Student: The target is a lipocalin/cytosolic fatty-acid binding domain-containing protein.

Target sequence: MADALVAQLGKLVGTWSLDKSEKFDEYMKAVDVGFVMRKLGSTVKPDVKIGAAGDEVFIRSESSVSTHEIKFKLGEEFVETTADGRKPKTVIELKDGKLIQVQKGDGIVPSTITRELQDDNTLVCTCEAKDVVCKRYYKRNEK

Starting antibody Fv: VH: QVQLVQSGAEVKKPGASVKVSCKAFGYSFLIYGIHWVRQAPGQGLEWVGWIFPISGFINYAQKFQGRVTMTRDTSISTAYMELSRLRSDDTAVYYCARFHWRTDPLDIWGQGTMVTVSS VL: DIQMTQSPSSVSASVGDRVTIACRASESGDFVLNWYQQRPGKAPQLLIYATSNLHSGVPSRFSGSGSGTDFTLTINSLQPEDFATYYCQQINVFVVTFGGGTKLEIK

Co-folded model of the target and the binder:
């Protein structure tokens, strides 16, 4: 019997290589990330792995210079630590095939990150804060 | 209240290694970078490198590549700099400084650690 | 790497004077420019960040300006506690470079 959580995630499961970004610097500015950390973020080209272990989903970003991972139960609030050091209170839900991550909290600029398939081999990560809509496009990297 | 407290002065022979510690107080250690900067007697400031505690990202000045290692122990809010194969021109005060990720300055400095390398 | 050249290397001035310290980058680029004050025997202290922003608690007689490769620190109406060495600094994720310093001495 297939793992129920893996089955729910469906084709979101896998390793995804960053292809391009639109308005990523503007999004990072909107969530108050400073120039140096924005430069780091704009320079690295991470692979993102989405999967499940037991009753938790994980999203792991890996690059030649760092690794960052979050683990969570769908629909349950947790204190996330972002790669740039913010500590939002975060809920991540799966709805209509999309992973919808809502970040908020005291001293946190509210942000929504939506991960969805554009097609079987393209993952679109939409990052929203204030009036900025950032899109990051990943290609499936199964090998 | 917010401060960085460094380990005490060290006297070393050429060829040895030194490991300087920098303990953070009064703030969240994980989310602020730690830079290391040295100052030889009567000289200016020279950047050695930095570490970002939460991600483990490190970057060293090219001059020190291969001789310096920066680490941290997040359980005790402490950063470390180890410099190996010491020579007399490594004699300096070594500072740790907090990098503010939002505004980009080195806004809090440790008191400095004198490292003397003499034959 | 971007080199930072400060001038003058030292300056003698009297209380009440206006002093200007220059800092020049060897090339333009994506970096942040900061200023630090170091009193004798003490660690450096942040004075100005991102060209022109005064750090908390820094008196308004200090100001910073500049763009591209040319930056200045200005002290209006010099006070006795301002006699120190001043350093400019460029910072980005890959390289941090300090200027050579400017020693401000009482005349």
């Amino acid at each position: 019997m297939a793992d129920a959580l893996v089955a729910q995630l469906g084709k979101l499961v896998g390793t995804w290589s960053l292809d391009k970004s639109e308005k990523f610097d503007e999004y990072m500015k909107a969530v108050d990330v400073g120039f140096v950390m924005r430069k780091l973020g704009s320079t690295v080209k991470p692979d993102v792995k989405i999967g499940a272990a037991g009753d938790e989903v994980f999203i792991r970003s890996e690059s030649s210079v760092s690794t960052h991972e979050i683990k969570f139960k769908l629909g349950e609030e947790f204190v996330e630590t972002t790669a740039d050091g913010r500590k939002p209170k975060t809920v991540i839900e799966l709805k209509d095939g999309k992973l919808i991550q809502v970040q908020k909290g005291d001293g946190i600029v509210p942000s929504t990150i939506t991960r969805e398939l554009q097609d079987d081999n393209t993952l679109v990560c939409t990052c929203e804060a204030k009036d900025v809509v950032c899109k990051r496009y990943y290609k499936r990297n199964e090998k | 209240q917010v401060q960085l407290v460094q380990s005490g002065a060290e006297v070393k022979k050429p060829g040895a290694s030194v490991k300087v510690s920098c303990k953070a107080f009064g703030y969240s250690f994980l989310i602020y970078g730690i830079h290391w900067v040295r100052q030889a007697p009567g000289q200016g400031l020279e950047w050695v490198g930095w570490i970002f505690p939460i991600s483990g990202f490190i970057n060293y000045a090219q001059k020190f590549q291969g001789r310096v290692t920066m680490t941290r122990d997040t359980s005790i809010s402490t950063a470390y700099m180890e410099l190996s194969r010491l020579r007399s021109d490594d004699t300096a005060v070594y500072y740790c400084a907090r990098f503010h990720w939002r505004t980009d300055p080195l806004d809090i400095w440790g008191q400095g650690t004198m490292v003397t390398v003499s034959s | 790497d971007i080199q930072m050249t400060q001038s003058p290397s030292s300056v003698s001035a009297s209380v009440g004077d206006r002093v200007t310290i220059a800092c020049r980058a060897s090339e333009s680029g994506d970096f942040v420019l900061n200023w630090y004050q170091q009193r004798p025997g003490k660690a450096p202290q942040l004075l100005i960040y991102a060209t022109s922003n005064l750090h908390s608690g820094v008196p308004s007689r200090f100001s910073g300006s500049g763009s591209g490769t040319d930056f200045t620190l200005t002290i209006n109406s010099l006070q006795p506690e301002d006699f120190a060495t001043y350093y400019c600094q460029q910072i980005n994720v890959f390289v941090v470079t300090f200027g050579g310093g400017t020693k401000l001495e009482i005349k």

Tutor: All structures and changes in binding described here are computed predictions, not measurements.

Student: Numbering sequentially along each chain, what happens with heavy Ser55Gly and light Asn92Gln together?

Tutor: Heavy Ser55 grazes target Ser66 and Thr67, and light Asn92 grazes target Phe35 and Val36. The predicted effect is strongly negative, and the variant has no reliable placement on the target. Glycine may loosen its loop, or glutamine may crowd its neighbours, but their effects cannot be separated. The starting design remains the incumbent, the best so far.

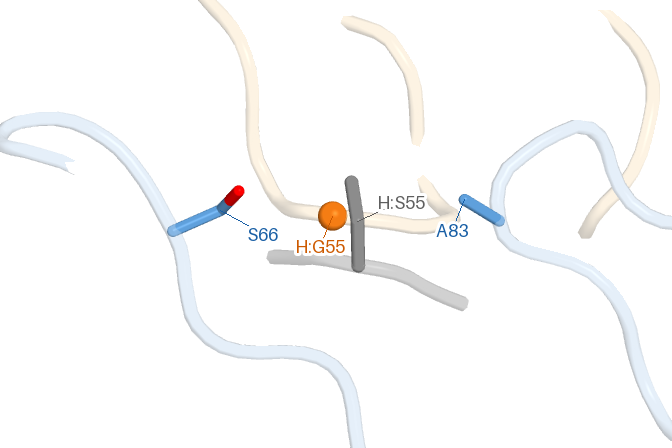
Heavy Ser55Gly, with the old side chain gray, the new residue orange, and target Ser66 and Ala83 blue. Dashes in these pictures mark polar contacts in a single prediction; only those that persist from model to model count as bonds in the text.

Student: What about light Phe94Leu?

Tutor: This CDR-L3 phenylalanine rests against target Thr43. The predicted effect is neutral, so the incumbent stays. Leucine makes no lasting contact, which suggests that touching Thr43 alone is worth little.

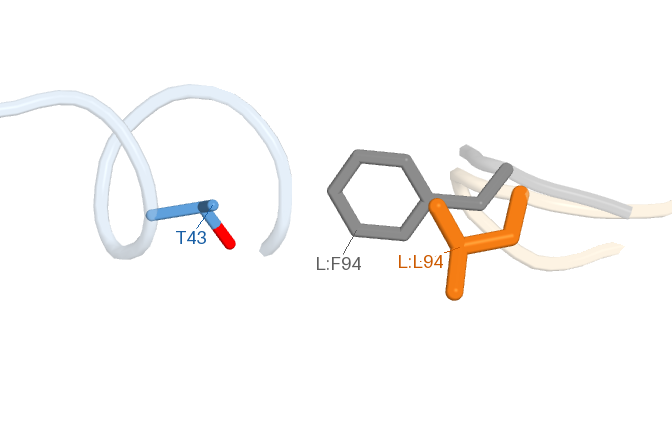
Light Phe94Leu beside target Thr43.

Student: And heavy Arg102Tyr?

Tutor: The arginine, in CDR-H3, lies against target Asp32. Here the predicted effect is sharply negative, and the complex cannot be modelled with confidence. A flexible, positively charged side chain probably suits this acidic neighbour better than a rigid ring does.

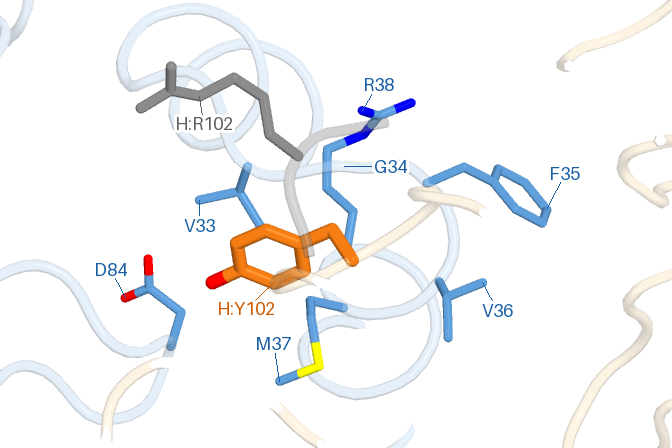
Heavy Arg102Tyr overlaid on the earlier pose, with target Val33 through Arg38 and Asp84.

Student: How does light Val93Pro fare?

Tutor: This CDR-L3 valine sits against Val36, Lys39 and Leu40 on a target helix. The predicted effect is strongly positive, and the variant becomes the incumbent. Proline keeps the same partners, while new contacts appear elsewhere: light Ile91 meets target Val36, light Phe94 reaches target Leu40, and heavy Ser55 forms a backbone-to-backbone hydrogen bond with target Thr67. Proline restricts its own backbone, so it may hold the loop in a shape that seats the whole antibody better.

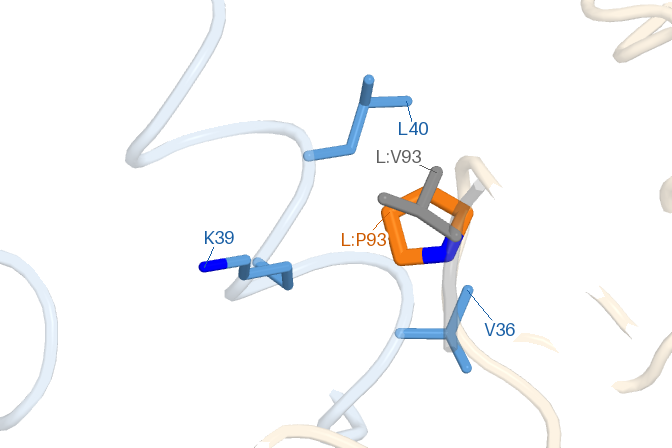
Light Val93Pro with target Val36, Lys39 and Leu40.

Student: With that proline in place, what does light Phe94Leu do?

Tutor: The phenylalanine now touches both Leu40 and Thr43 of the target. This time the predicted effect is negative, and large. Leucine holds neither contact, and the bond between heavy Ser55 and target Thr67 disappears, although heavy Trp50 reaches target Leu40. The ring seems to matter once it lies against Leu40, so a replacement that is harmless in one background can be costly in another.

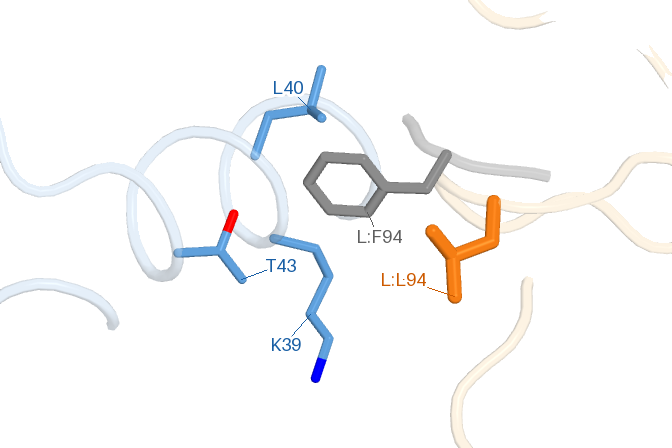
Light Phe94Leu near target Lys39, Leu40 and Thr43.

Student: Suppose light Asp30Ser comes with light Pro93Glu?

Tutor: Light Asp30, in CDR-L1, touches target Phe35 and forms a salt bridge with target Lys39, while the proline meets target Val36, Lys39 and Leu40. The pair has a strongly negative predicted effect and yields no dependable pose. Serine cannot form that salt bridge, and glutamate brings flexibility and charge to a largely hydrophobic patch. Either could be responsible.

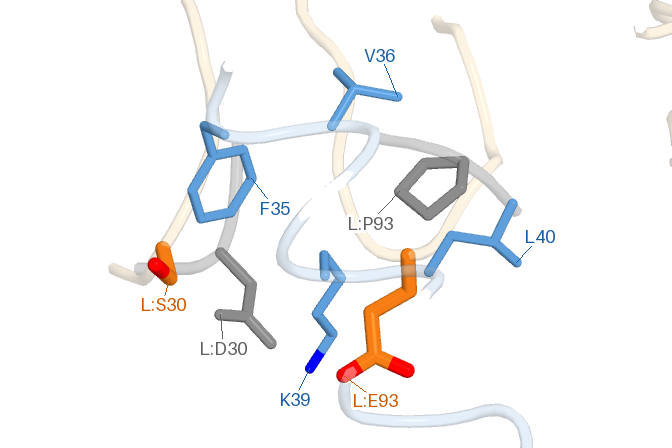
Light Pro93Glu and Asp30Ser overlaid on the earlier pose, with target Phe35, Val36, Lys39 and Leu40.

Student: What comes of heavy Ser55His?

Tutor: In the incumbent, this CDR-H2 serine pairs its backbone with that of Thr67, on a target strand. The predicted effect is heavily negative. Histidine touches target Ser66, but the hydrogen bond is gone. Heavy Ile31 also parts from target Lys87, and heavy Phe52 from target Asp84, as though the ring pushes the heavy chain out of position.

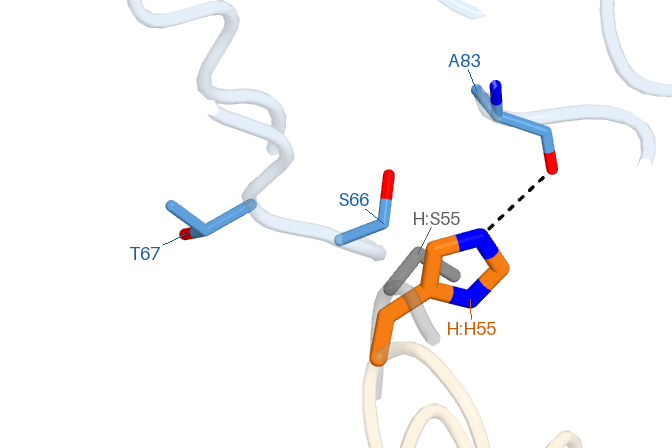
Heavy Ser55His with target Ser66, Thr67 and Ala83.

Student: And heavy Ser55Tyr?

Tutor: It replaces the same serine, bonded to target Thr67, and the predicted effect is again strongly negative. Tyrosine touches target Ser66, Thr67, His68 and Ala83, and even hydrogen-bonds to His68. Yet the backbone bond goes, as do the same heavy Ile31 and Phe52 contacts, and heavy Trp101 no longer rests against target Gly85. Local gains apparently cannot repay the wider disturbance from a ring here.

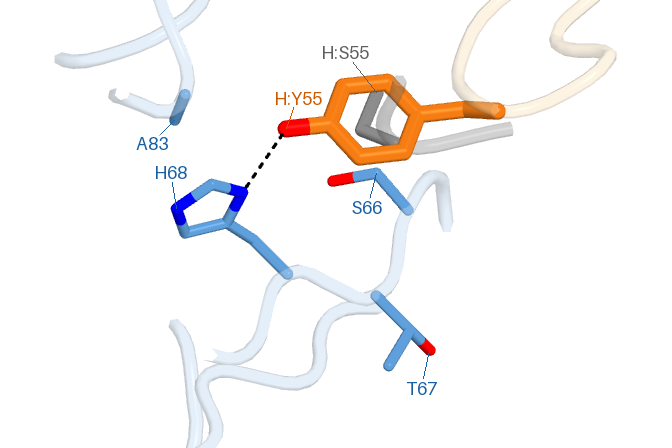
Heavy Ser55Tyr among target Ser66, Thr67, His68 and Ala83.

Student: How about light Asp30Glu?

Tutor: The aspartate touches target Phe35 and Lys39, pairing with the lysine's charge. Predicted binding is essentially unchanged, so the incumbent keeps aspartate. Glutamate lies less snugly against Lys39 but preserves the salt bridge and the Phe35 contact, suggesting that either length of acid serves.

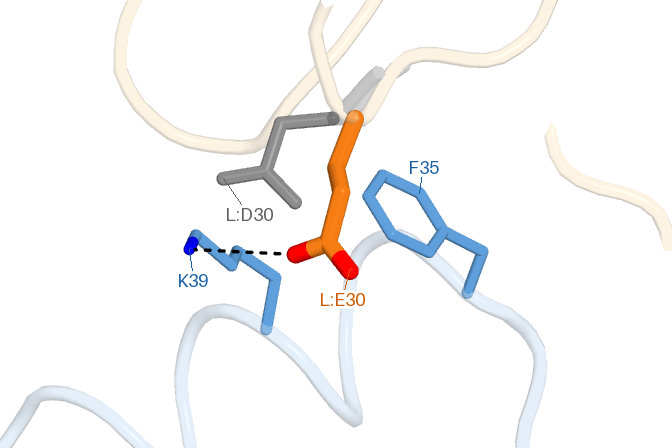
Light Asp30Glu beside target Phe35 and Lys39.

Student: What happens with heavy Ser55Thr plus light Val95Ser?

Tutor: Heavy Ser55 has its backbone bond to target Thr67, while light Val95, in CDR-L3, has no persistent target contact. The predicted effect is positive, and both replacements enter the incumbent. Threonine keeps the bond and adds a contact with target Ala83, whereas light Ser95 still has no regular partner on the target. Threonine's extra methyl group plausibly fills a small space, but an indirect contribution from the light chain cannot be excluded.

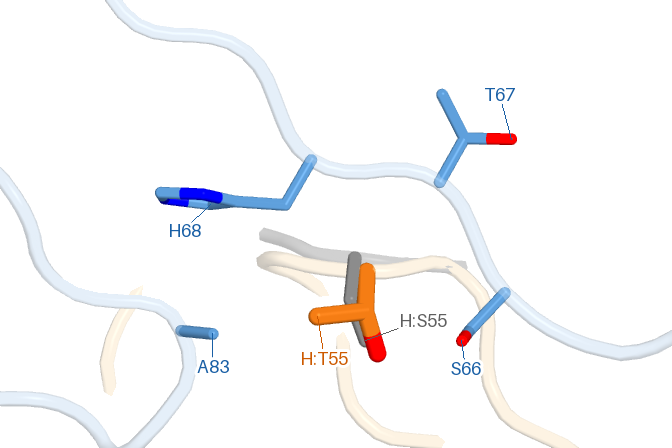
Heavy Ser55Thr with target Ser66, Thr67, His68 and Ala83.

Student: And heavy Phe57Ile with heavy Phe99Ser?

Tutor: Heavy Phe57, in CDR-H2, covers target Leu40 and Val65, and heavy Phe99, in CDR-H3, covers target Val36 and Met37. A large negative effect is predicted, and the binding arrangement becomes uncertain. Removing both rings probably leaves these hydrophobic residues poorly covered, though the share of each replacement is unknown.

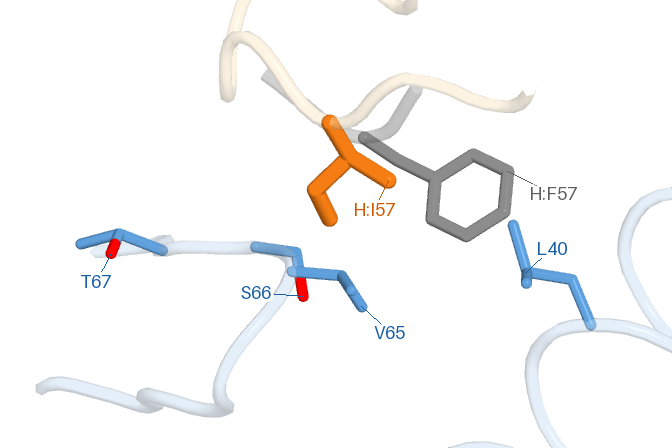
Heavy Phe57Ile overlaid on the earlier pose, with target Leu40, Val65, Ser66 and Thr67.

Student: What does heavy Ile31Ser do?

Tutor: This CDR-H1 isoleucine leans on Gly85 and Lys87 in a target loop. The predicted effect is strongly positive, making this variant the incumbent. Serine stays against Gly85 and hydrogen-bonds to its backbone. Heavy Ser28 now reaches target Lys87, and heavy Trp101 gains target Asp84. Glycine leaves its backbone accessible, so a small polar partner likely fits there and lets the neighbouring residues settle closer.

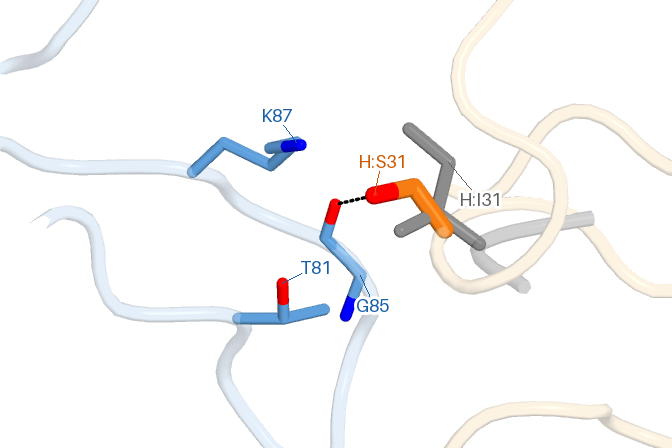
Heavy Ile31Ser near target Thr81, Gly85 and Lys87.

Student: How does heavy Asp104Val turn out?

Tutor: The CDR-H3 aspartate sits against target Gly34, Phe35 and Val36, hydrogen-bonding to the backbone of the latter two. The predicted effect is severely negative, with no trustworthy model of the complex. Backbone NH groups at the start of a helix lack partners within it, and the aspartate probably caps them. Valine's side chain cannot accept those bonds.

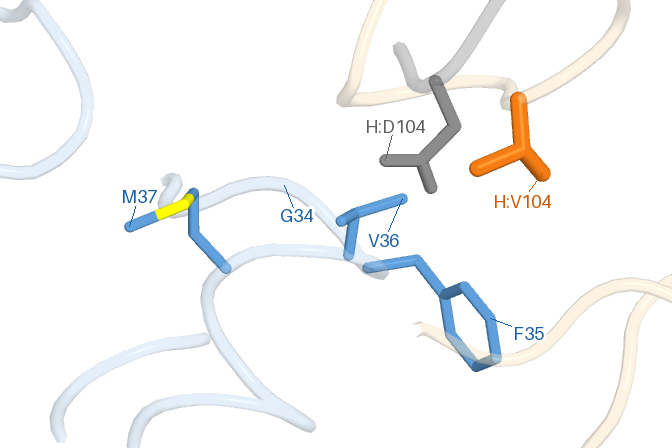
Heavy Asp104Val with target Gly34, Phe35, Val36 and Met37.

Student: What about heavy Ile54Tyr?

Tutor: This CDR-H2 isoleucine nestles among target His68, Thr81 and Ala83. The predicted effect is negative. Tyrosine keeps the first two and hydrogen-bonds to the Thr81 backbone, but gives up Ala83. Heavy Trp50 and Phe52 gain contacts, while heavy Ser28, Ser31 and Asp104 lose their close fit with target Lys87, Gly85 and Gly34, respectively. The larger ring may shift the interface at a cost that the new bond does not cover.

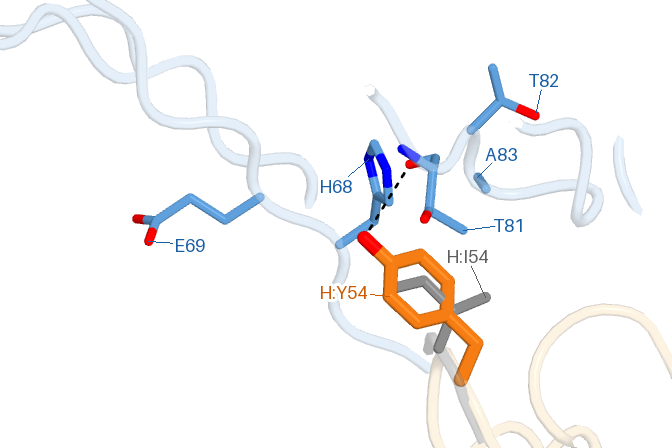
Heavy Ile54Tyr near target His68, Thr81 and Ala83.

Student: And heavy Thr55Ile?

Tutor: The threonine bonds through its backbone to target Thr67 and touches target Ala83. The predicted effect is neutral, and threonine stays. Isoleucine retains both interactions and adds target Ser66 and His68, to no evident benefit. The hydroxyl therefore seems dispensable, provided that a compact side chain preserves the backbone pairing.

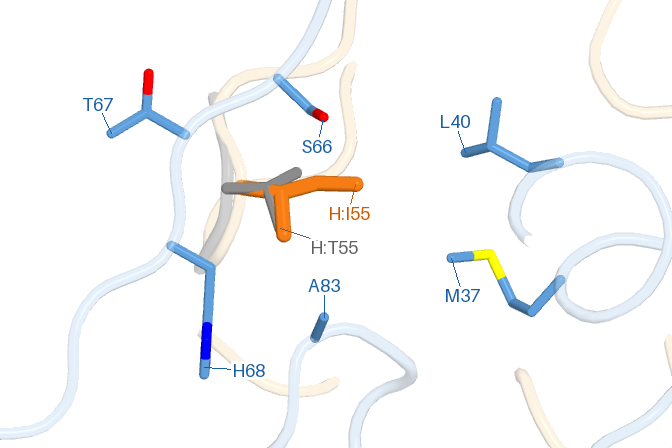
Heavy Thr55Ile with target Ser66, Thr67, His68 and Ala83.

Student: What follows from heavy Leu106Met with light Phe31Tyr?

Tutor: The leucine, in CDR-H3, has no stable target contact, and the phenylalanine, in CDR-L1, only brushes target Phe35. Predicted binding hardly moves, so neither replacement is kept. The new residues are just as peripheral, which may explain the tolerance. Elsewhere, heavy Trp50 gains contacts with the target helix, while heavy Ser31, Trp101 and Asp104 lose some packing.

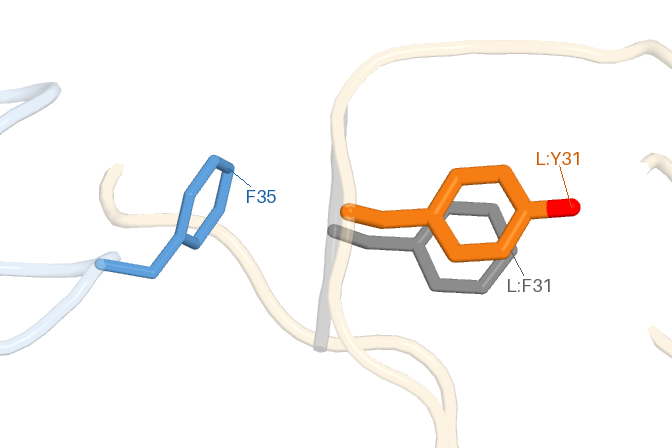
Light Phe31Tyr beside target Phe35.

Student: How do heavy Phe52Tyr and light Phe94Gly fare together?

Tutor: Heavy Phe52, in CDR-H2, touches target Met37 and Asp84, and light Phe94 touches target Leu40 and Thr43. The predicted effect comes out negative. Tyrosine keeps its partners and adds a hydrogen bond to the Asp84 backbone, but glycine loses hold of the target. Heavy Trp50 again gains helix contacts, while heavy Ser31, Ile54 and Asp104 lose packing. Removal of the light-chain ring is a plausible cause, given the leucine result beside light Pro93, but this pair does not isolate it.

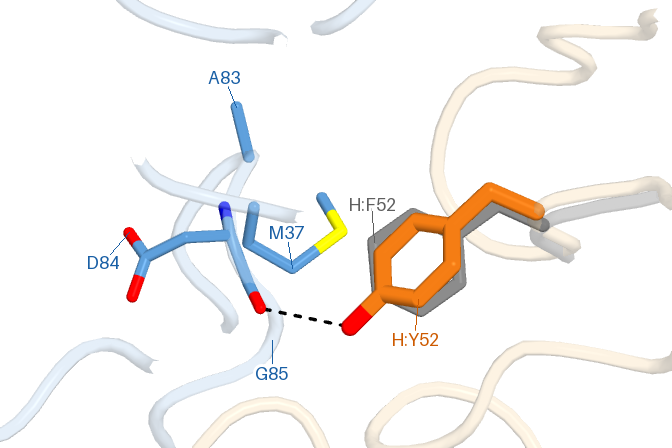
Heavy Phe52Tyr with target Met37, Ala83, Asp84 and Gly85.

Student: Which design ranks best overall?

Tutor: The incumbent carrying heavy Ile31Ser and Ser55Thr with light Val93Pro and Val95Ser. Its predicted binding is far better than that of the starting design.

Its sequence: VH: QVQLVQSGAEVKKPGASVKVSCKAFGYSFLSYGIHWVRQAPGQGLEWVGWIFPITGFINYAQKFQGRVTMTRDTSISTAYMELSRLRSDDTAVYYCARFHWRTDPLDIWGQGTMVTVSS VL: DIQMTQSPSSVSASVGDRVTIACRASESGDFVLNWYQQRPGKAPQLLIYATSNLHSGVPSRFSGSGSGTDFTLTINSLQPEDFATYYCQQINPFSVTFGGGTKLEIK

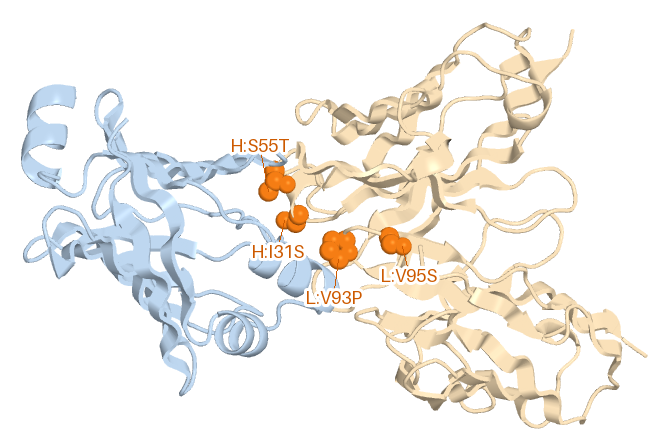
The whole final complex, with the target pale blue, the binder pale orange, and side chains that differ from the start as orange spheres.

Student: So what does this target want from a binder?

Tutor: The predictions favor hydrophobic cover for the target helix around Val36, Met37 and Leu40. That comes from phenylalanines at heavy 52, 57 and 99 and light 94, with a rigid proline at light 93. They also favor an aspartate at heavy 104 for the helix's exposed backbone, and either acid at light 30 for target Lys39. Arginine is preferred to tyrosine at heavy 102, beside target Asp32.

Around target Gly85, they favor a small hydrogen-bonding serine at heavy 31. Heavy Trp101 spans that loop and target Val33 and Gly34, though no variant tests it. Near target Thr67 and Ala83, compact branched side chains do well: isoleucine at heavy 54, and threonine or isoleucine at heavy 55.

The predictions argue against rings at heavy 54 or 55, against a nonpolar residue at heavy 104, and against stripping aromatic cover from the helix. An added contact appears to be of little use when it disturbs those already in place.